Student: The target is a bacterial DUF2489 domain-containing protein: MTSAWEHFFAATLVLASAGPIKYRLVEAYRKHLEEVDQEQLPKEIREEFSSLRDRMHCVPPMRGETAVHATVRKMSEMEAGRMAHRIVNMLGVIARTQGVQRPMLRAVNAAES

The starting minibinder is: SEERKDRILDALGQYALKFALRGNERKARRALEAMRRVPLGDDLEAFVEFYDDVDDDFDEEEFYRILA

Predicted starting complex, target first:
């Protein structure tokens, strides 16, 4: 089962890859965020994620494309950058809430003697 | 401490965002890899190792404030 952290981590790596930002945003979202179950997210970012999802799907698709492609096609590069900002901010929240639990779990299982 | 972990995560996230928007995959990946280590108890080590990669964007005052 892929955690929320792993989804957002992978998405951010795609955002950091080479190429145009709008292409990177489409790839990051479709590959790693579209499938995210918002119930897995910390409560304080569920509304933000829902808003981001709505924003990413708001333009009706043309023949052979998805709503995400259509929506990002209509974005400026500046707007795509702001979407990337929102994604990384949510990653930070996930890390702070998941980090407390994950280190303790791993420490108990692996390192305690 | 948990407060130090929070400060380190916030800083690493800001660097990851900065480098991702610049298309600097290597530095963004390093920031993200460091972020993954913070919950595992490696917060100081991860931050110091990442610090070697922020050369041109280094904020010395912030660095020491985070580690205080």
């Amino acid at each position: 089962m892929t955690s929320a952290w792993e989804h957002f981590f992978a998405a951010t790596l795609v955002l950091a890859s080479a190429g145009p930002i709008k292409y990177r945003l489409v790839e990051a979202y479709r590959k790693h965020l579209e499938e995210v179950d918002q119930e897995q997210l910390p409560k304080e970012i569920r509304e933000e994620f829902s808003s981001l999802r709505d924003r990413m799907h708001c333009v009706p698709p043309m023949r052979g494309e998805t709503a995400v492609h259509a929506t990002v096609r209509k974005m400026s590069e500046m707007e795509a950058g702001r979407m990337a900002h929102r994604i990384v901010n949510m990653l930070g929240v996930i890390a702070r809430t998941q980090g407390v639990q994950r280190p303790m779990l791993r420490a108990v299982n692996a390192a305690e003697s | 401490s948990e407060e130090r972990k929070d400060r380190i995560l916030d800083a690493l996230g800001q660097y990851a965002l900065k480098f991702a928007l610049r298309g600097n995959e290597r530095k963004a990946r390093r920031a993200l890899e460091a972020m993954r280590r913070v919950p595992l108890g490696d917060d100081l080590e991860a931050f110091v190792e990442f610090y070697d990669d922020v050369d041109d964007d280094f904020d010395e005052e912030e660095f020491y404030r985070i580690l205080a």

Tutor: All the structures and binding effects we discuss are computed, not measured.

Student: Is L to D at position 9 of the binder tolerated without loss of predicted affinity?

Tutor: No, predicted affinity is lost. L9, in the binder's first helix, rests against target A95 and R96, whereas the aspartate candidate cannot be placed reliably. Even beside an arginine, a short acid seems a poor substitute for leucine's nonpolar surface.

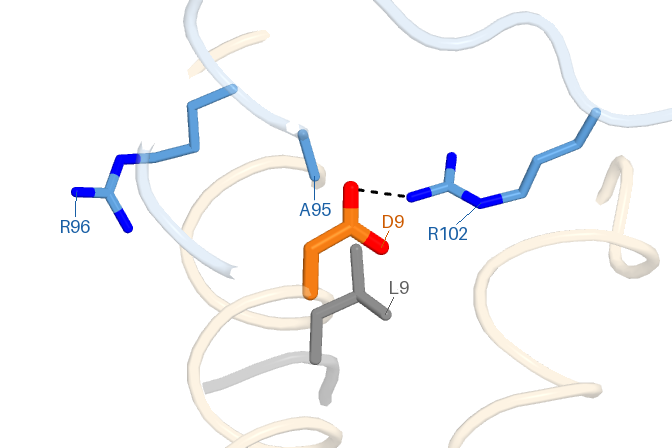
L to D at position 9, with the old side chain gray, the new one orange, and target A95, R96 and R102 blue. Each close-up shows one of several predicted models, with close polar atoms joined by dashes; the text follows the consensus of the predictions, so the two can differ.

Student: Is modelled binding impaired by A to D at position 20?

Tutor: Yes, it is impaired in the model, so the starting design stays. In the first helix, binder A20 touches target A16 and hydrogen-bonds through its backbone to target R24. With aspartate the docking becomes uncertain, perhaps because such a close approach leaves little room for a charged group.

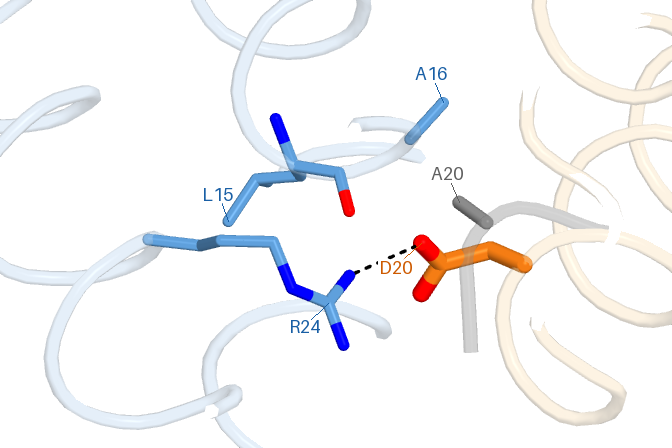
A to D at position 20, with target L15, A16 and R24.

Student: Does G to L at position 13 help, hurt or make no difference?

Tutor: It helps predicted binding, and this candidate becomes the best design so far. The glycine only grazes target V88, while leucine packs against both V88 and G92, and binder D10 gains a salt bridge to target R96. Leucine probably fills a gap and may also steady the first helix.

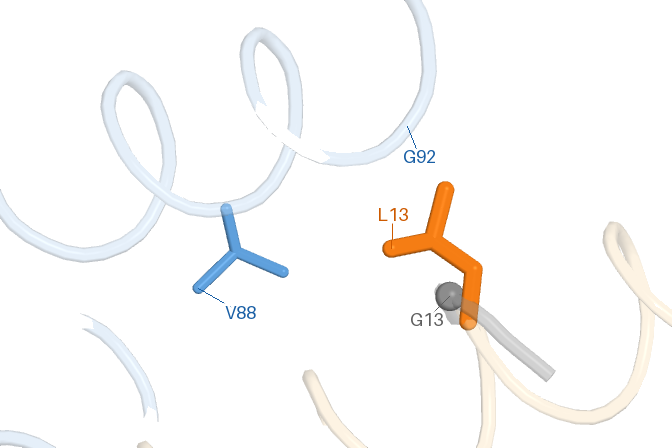
G to L at position 13, with target V88 and G92.

Student: In the model, does P to V at position 39 tighten or loosen the complex?

Tutor: It tightens the modelled complex greatly, and the mutation is carried forward. The proline, in the second helix, has no consistent partner, but valine nestles against target A95, G99 and V100. Binder D6 gains a backbone hydrogen bond to target R96, while binder R36 leaves target F9. Valine plausibly suits this nonpolar patch, and it restores the backbone hydrogen-bond donor that proline lacks.

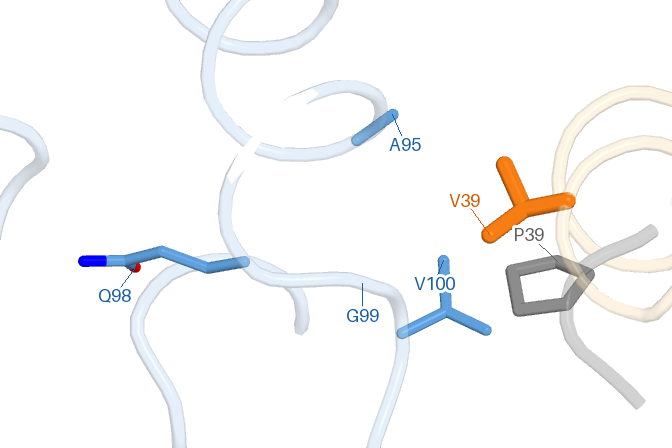
P to V at position 39, with target A95, Q98, G99 and V100.

Student: How does predicted affinity change with D to Q at position 10, G to Y at position 23 and E to I at position 33?

Tutor: It falls sharply, and no dependable complex emerges. Glutamine removes the charge behind binder D10's salt bridge to target R96. The binder's loop residue G23 only skims target A16, S17 and R24, as its E33 does target F9. The lost charge may matter, but the mutations cannot be judged separately.

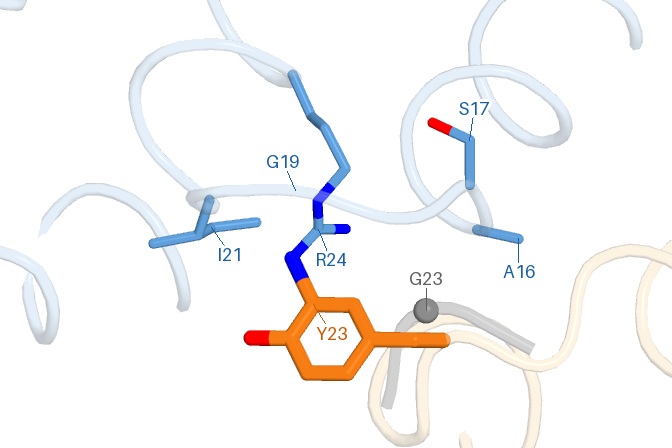
G to Y at position 23, with target A16, S17 and R24.

Student: Are G to K at position 23, E to K at position 25 and E to Q at position 33 tolerated?

Tutor: No, predicted affinity drops. Binder K23 now lies against target R24, and binder Q33 still just brushes target F9. Position 25 keeps touching target A16 but loses their backbone-to-backbone hydrogen bond. That loss, or added positive charge near an arginine, could contribute.

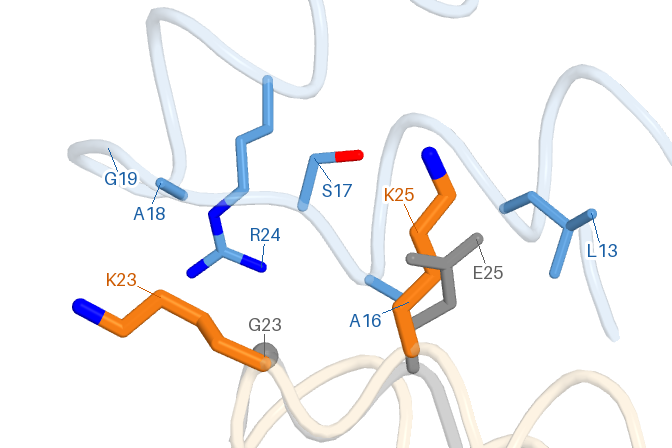
G to K at position 23 and E to K at position 25, with target A16, S17 and R24.

Student: Is predicted binding impaired by L to K at position 9?

Tutor: Yes, the predicted impairment is severe. In the best design so far, binder L9 leans on target R96; with lysine, the binder's placement is uncertain. Repulsion is possible, but since aspartate also fares poorly, losing leucine's nonpolar packing is the simpler inference.

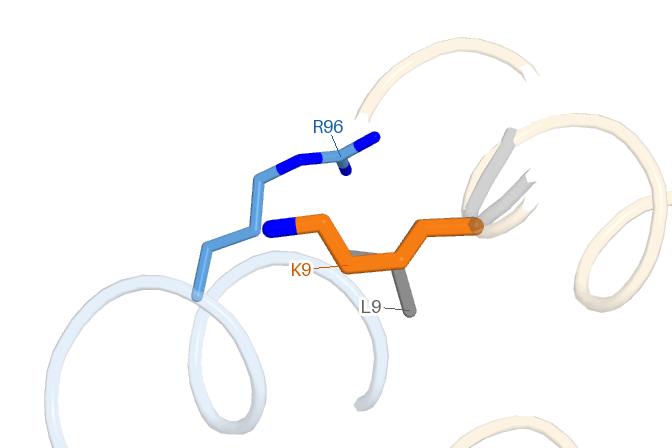
L to K at position 9, overlaid on the earlier pose, with target R96.

Student: How would you rate R to M at position 29, L to Y at position 32 and E to R at position 33?

Tutor: Together they hurt predicted binding badly, leaving no trustworthy arrangement. On the binder's second helix, R29 meets target L13, L32 sits among target F9, T12 and L13, and E33 hardly reaches the target. Tyrosine may be too bulky for leucine's niche, though this candidate doesn't isolate it.

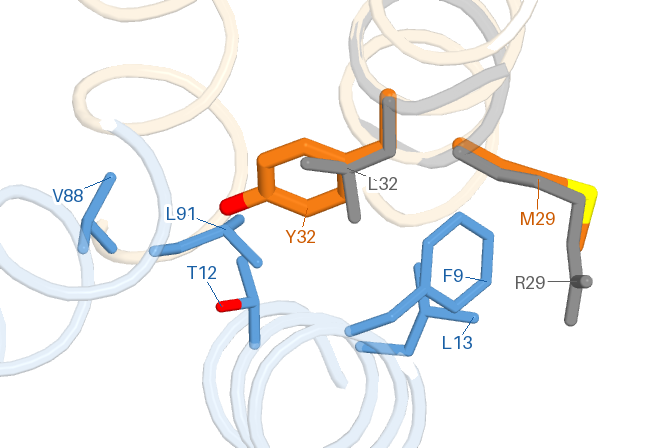
L to Y at position 32 and R to M at position 29, overlaid on the earlier pose, with target F9, T12 and L13.

Student: Does A to F at position 16 tighten or loosen the modelled complex?

Tutor: It loosens it considerably in the model. The alanine, in the first helix, makes no lasting contact, whereas phenylalanine reaches target T12, A16 and V88. However, the binder shifts: despite new contacts elsewhere, its D6 and E25 lose their backbone hydrogen bonds, and its A20 leaves target A16. Fitting the ring apparently costs more than it returns here.

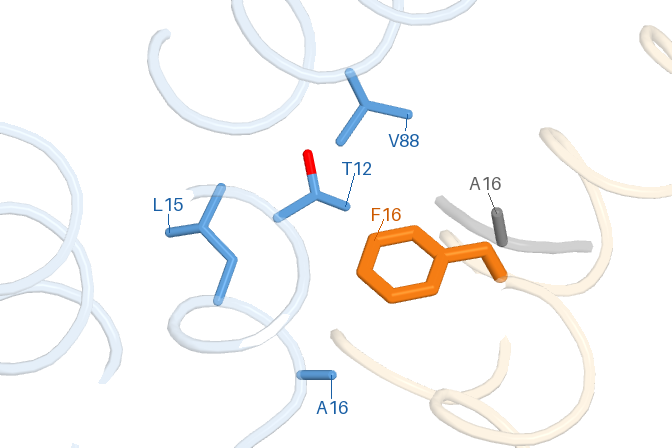
A to F at position 16, with target T12, L15, A16 and V88.

Student: What happens to predicted affinity with D to V at position 10, R to K at position 29 and M to D at position 35?

Tutor: It falls steeply, with no convincing docking. Beforehand, binder D10 pairs with target R96, binder R29 touches target L13, and binder M35 packs against target W5. Removing the salt bridge and putting an acid beside tryptophan are both plausible causes.

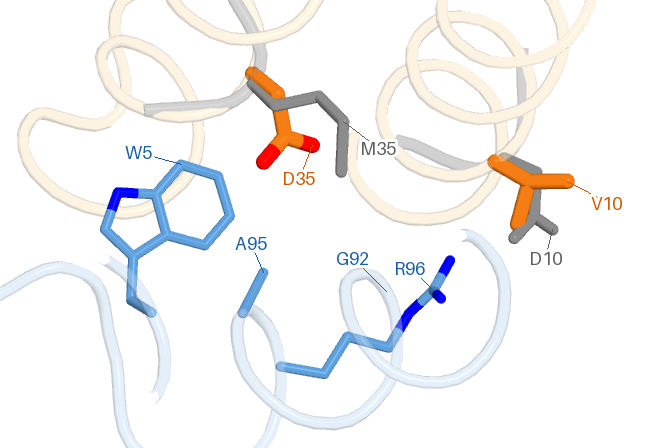
M to D at position 35 and D to V at position 10, overlaid on the earlier pose, with target W5, G92, A95 and R96.

Student: Is E to A at position 25 tolerated?

Tutor: No, much of the predicted affinity is lost. Binder E25, in the second helix, packs against target A16 and shares a backbone hydrogen bond with it; the alanine candidate has no reliable placement. Alanine could form that same bond, so the contacts don't fully explain this.

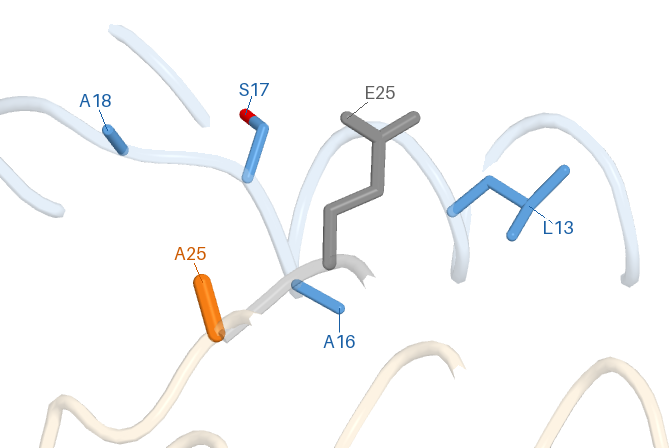
E to A at position 25, with target L13, A16, S17 and A18.

Student: Does M to F at position 35 impair computed binding?

Tutor: Yes, computed binding weakens. Methionine touches target W5, and phenylalanine adds target F9, L91 and A95. But the binder moves, and its L9, L13 and L17 lose contact with target R96, G92 and V88, respectively. Those first-helix losses may outweigh the gains.

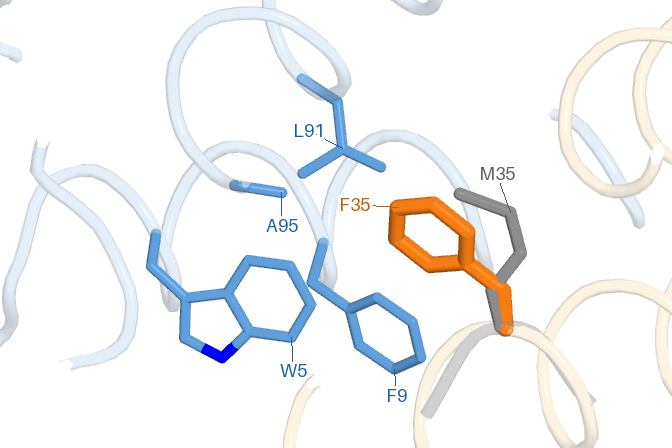
M to F at position 35, with the old binder overlaid on the new pose beside target W5, F9, L91 and A95.

Student: Is R to K at position 36 helpful, harmful or neutral?

Tutor: It is about neutral in the prediction, so arginine stays. Both side chains reach target V100 from the second helix. Lysine also meets target W5, and binder E33 settles against target F9, without evident benefit. The long, positive side chains seem interchangeable here.

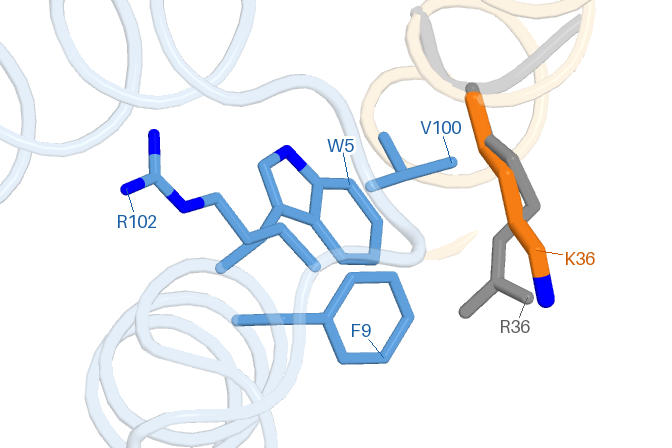
R to K at position 36, with target W5, F9, V100 and R102.

Student: Do D to Y at position 10, G to W at position 23 and A to L at position 28 tighten or loosen the modelled complex?

Tutor: They loosen it markedly in the model, and its geometry becomes uncertain. Tyrosine cannot keep binder D10's salt bridge to target R96. Binder G23 and A28 both lightly touch target A16, so larger residues might crowd that area, but no single mutation can be blamed.

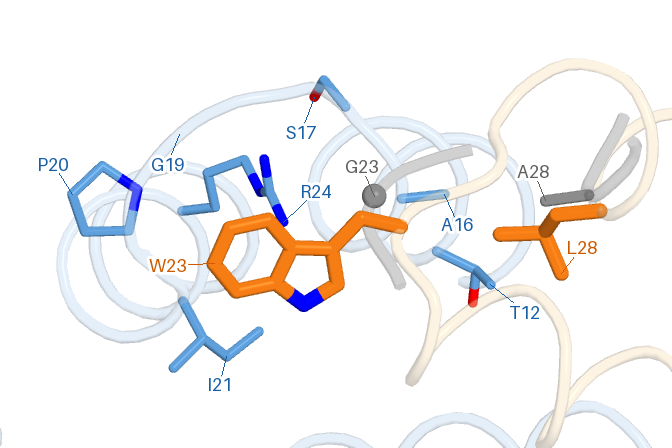
G to W at position 23 and A to L at position 28, with target T12, A16, S17 and R24.

Student: Describe the change in predicted affinity from L to D at position 21.

Tutor: Predicted affinity falls a long way. This first-helix leucine only skirts target I21, R24, G81 and A84. Aspartate hydrogen-bonds to target H85, but the binder repositions, separating its D6 and L9 from target R96 and its L13 from target G92. The new bond presumably cannot compensate.

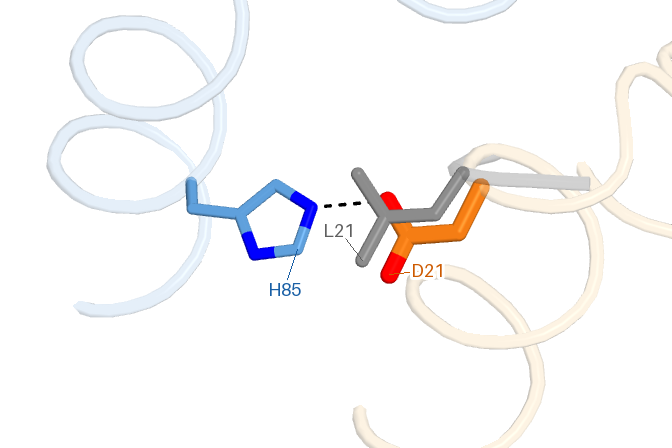
L to D at position 21, with the old binder overlaid on the new pose beside target H85.

Student: Are K to R at position 5, A to F at position 16 and M to F at position 35 tolerated together?

Tutor: Yes, and predicted affinity even improves, so all three are kept. Binder F16 packs against target T12, L15, A16 and V88, where alanine has no steady partner. Binder F35 keeps methionine's contact with target W5 and adds L91 and A95. Binder R5, replacing an unengaged lysine, approaches target R102, a like charge that offers no obvious benefit.

The binder shifts, losing some packing at its L9, L13 and A20 while gaining some at L21 and E25. Each phenylalanine alone lowers predicted affinity, so the rings may jointly favor the new arrangement, although R5's role is not isolated.

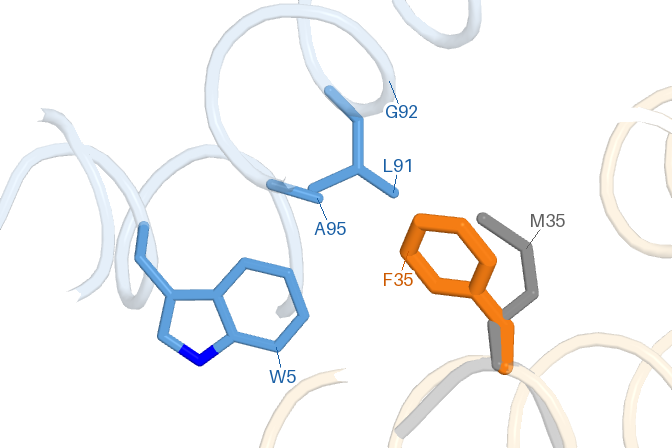
M to F at position 35, with the old binder overlaid on the new pose beside target W5, L91, G92 and A95.

Student: Which design is best overall?

Tutor: That candidate, which has a confidently modelled interface and is predicted to bind far better than the start: SEERRDRILDALLQYFLKFALRGNERKARRALEAFRRVVLGDDLEAFVEFYDDVDDDFDEEEFYRILA

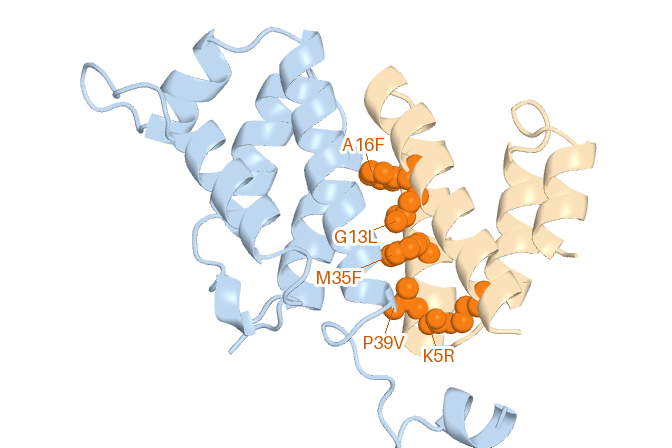
The final complex, with the target pale blue, the binder pale orange and side chains that differ from the start as orange spheres.

Student: What does this target want from a binder?

Tutor: The predictions favor nonpolar side chains on both contacting helices. On the first, binder L13 and L17 cover target V88. On the second, binder L32 meets target F9, T12 and L13, and binder V39 meets target W5, A95 and V100. Phenylalanines at binder positions 16 and 35 are favored together, alongside R5, but not singly.

Around that core, the favored design pairs its acidic D10 and D42 with target R96 and R102, keeps a small A20 whose backbone bonds to target R24, and retains glutamate at position 25. The predictions argue against charge at binder position 9, aspartate at 20 or 21, and added bulk that gains local contacts by displacing the rest of the interface.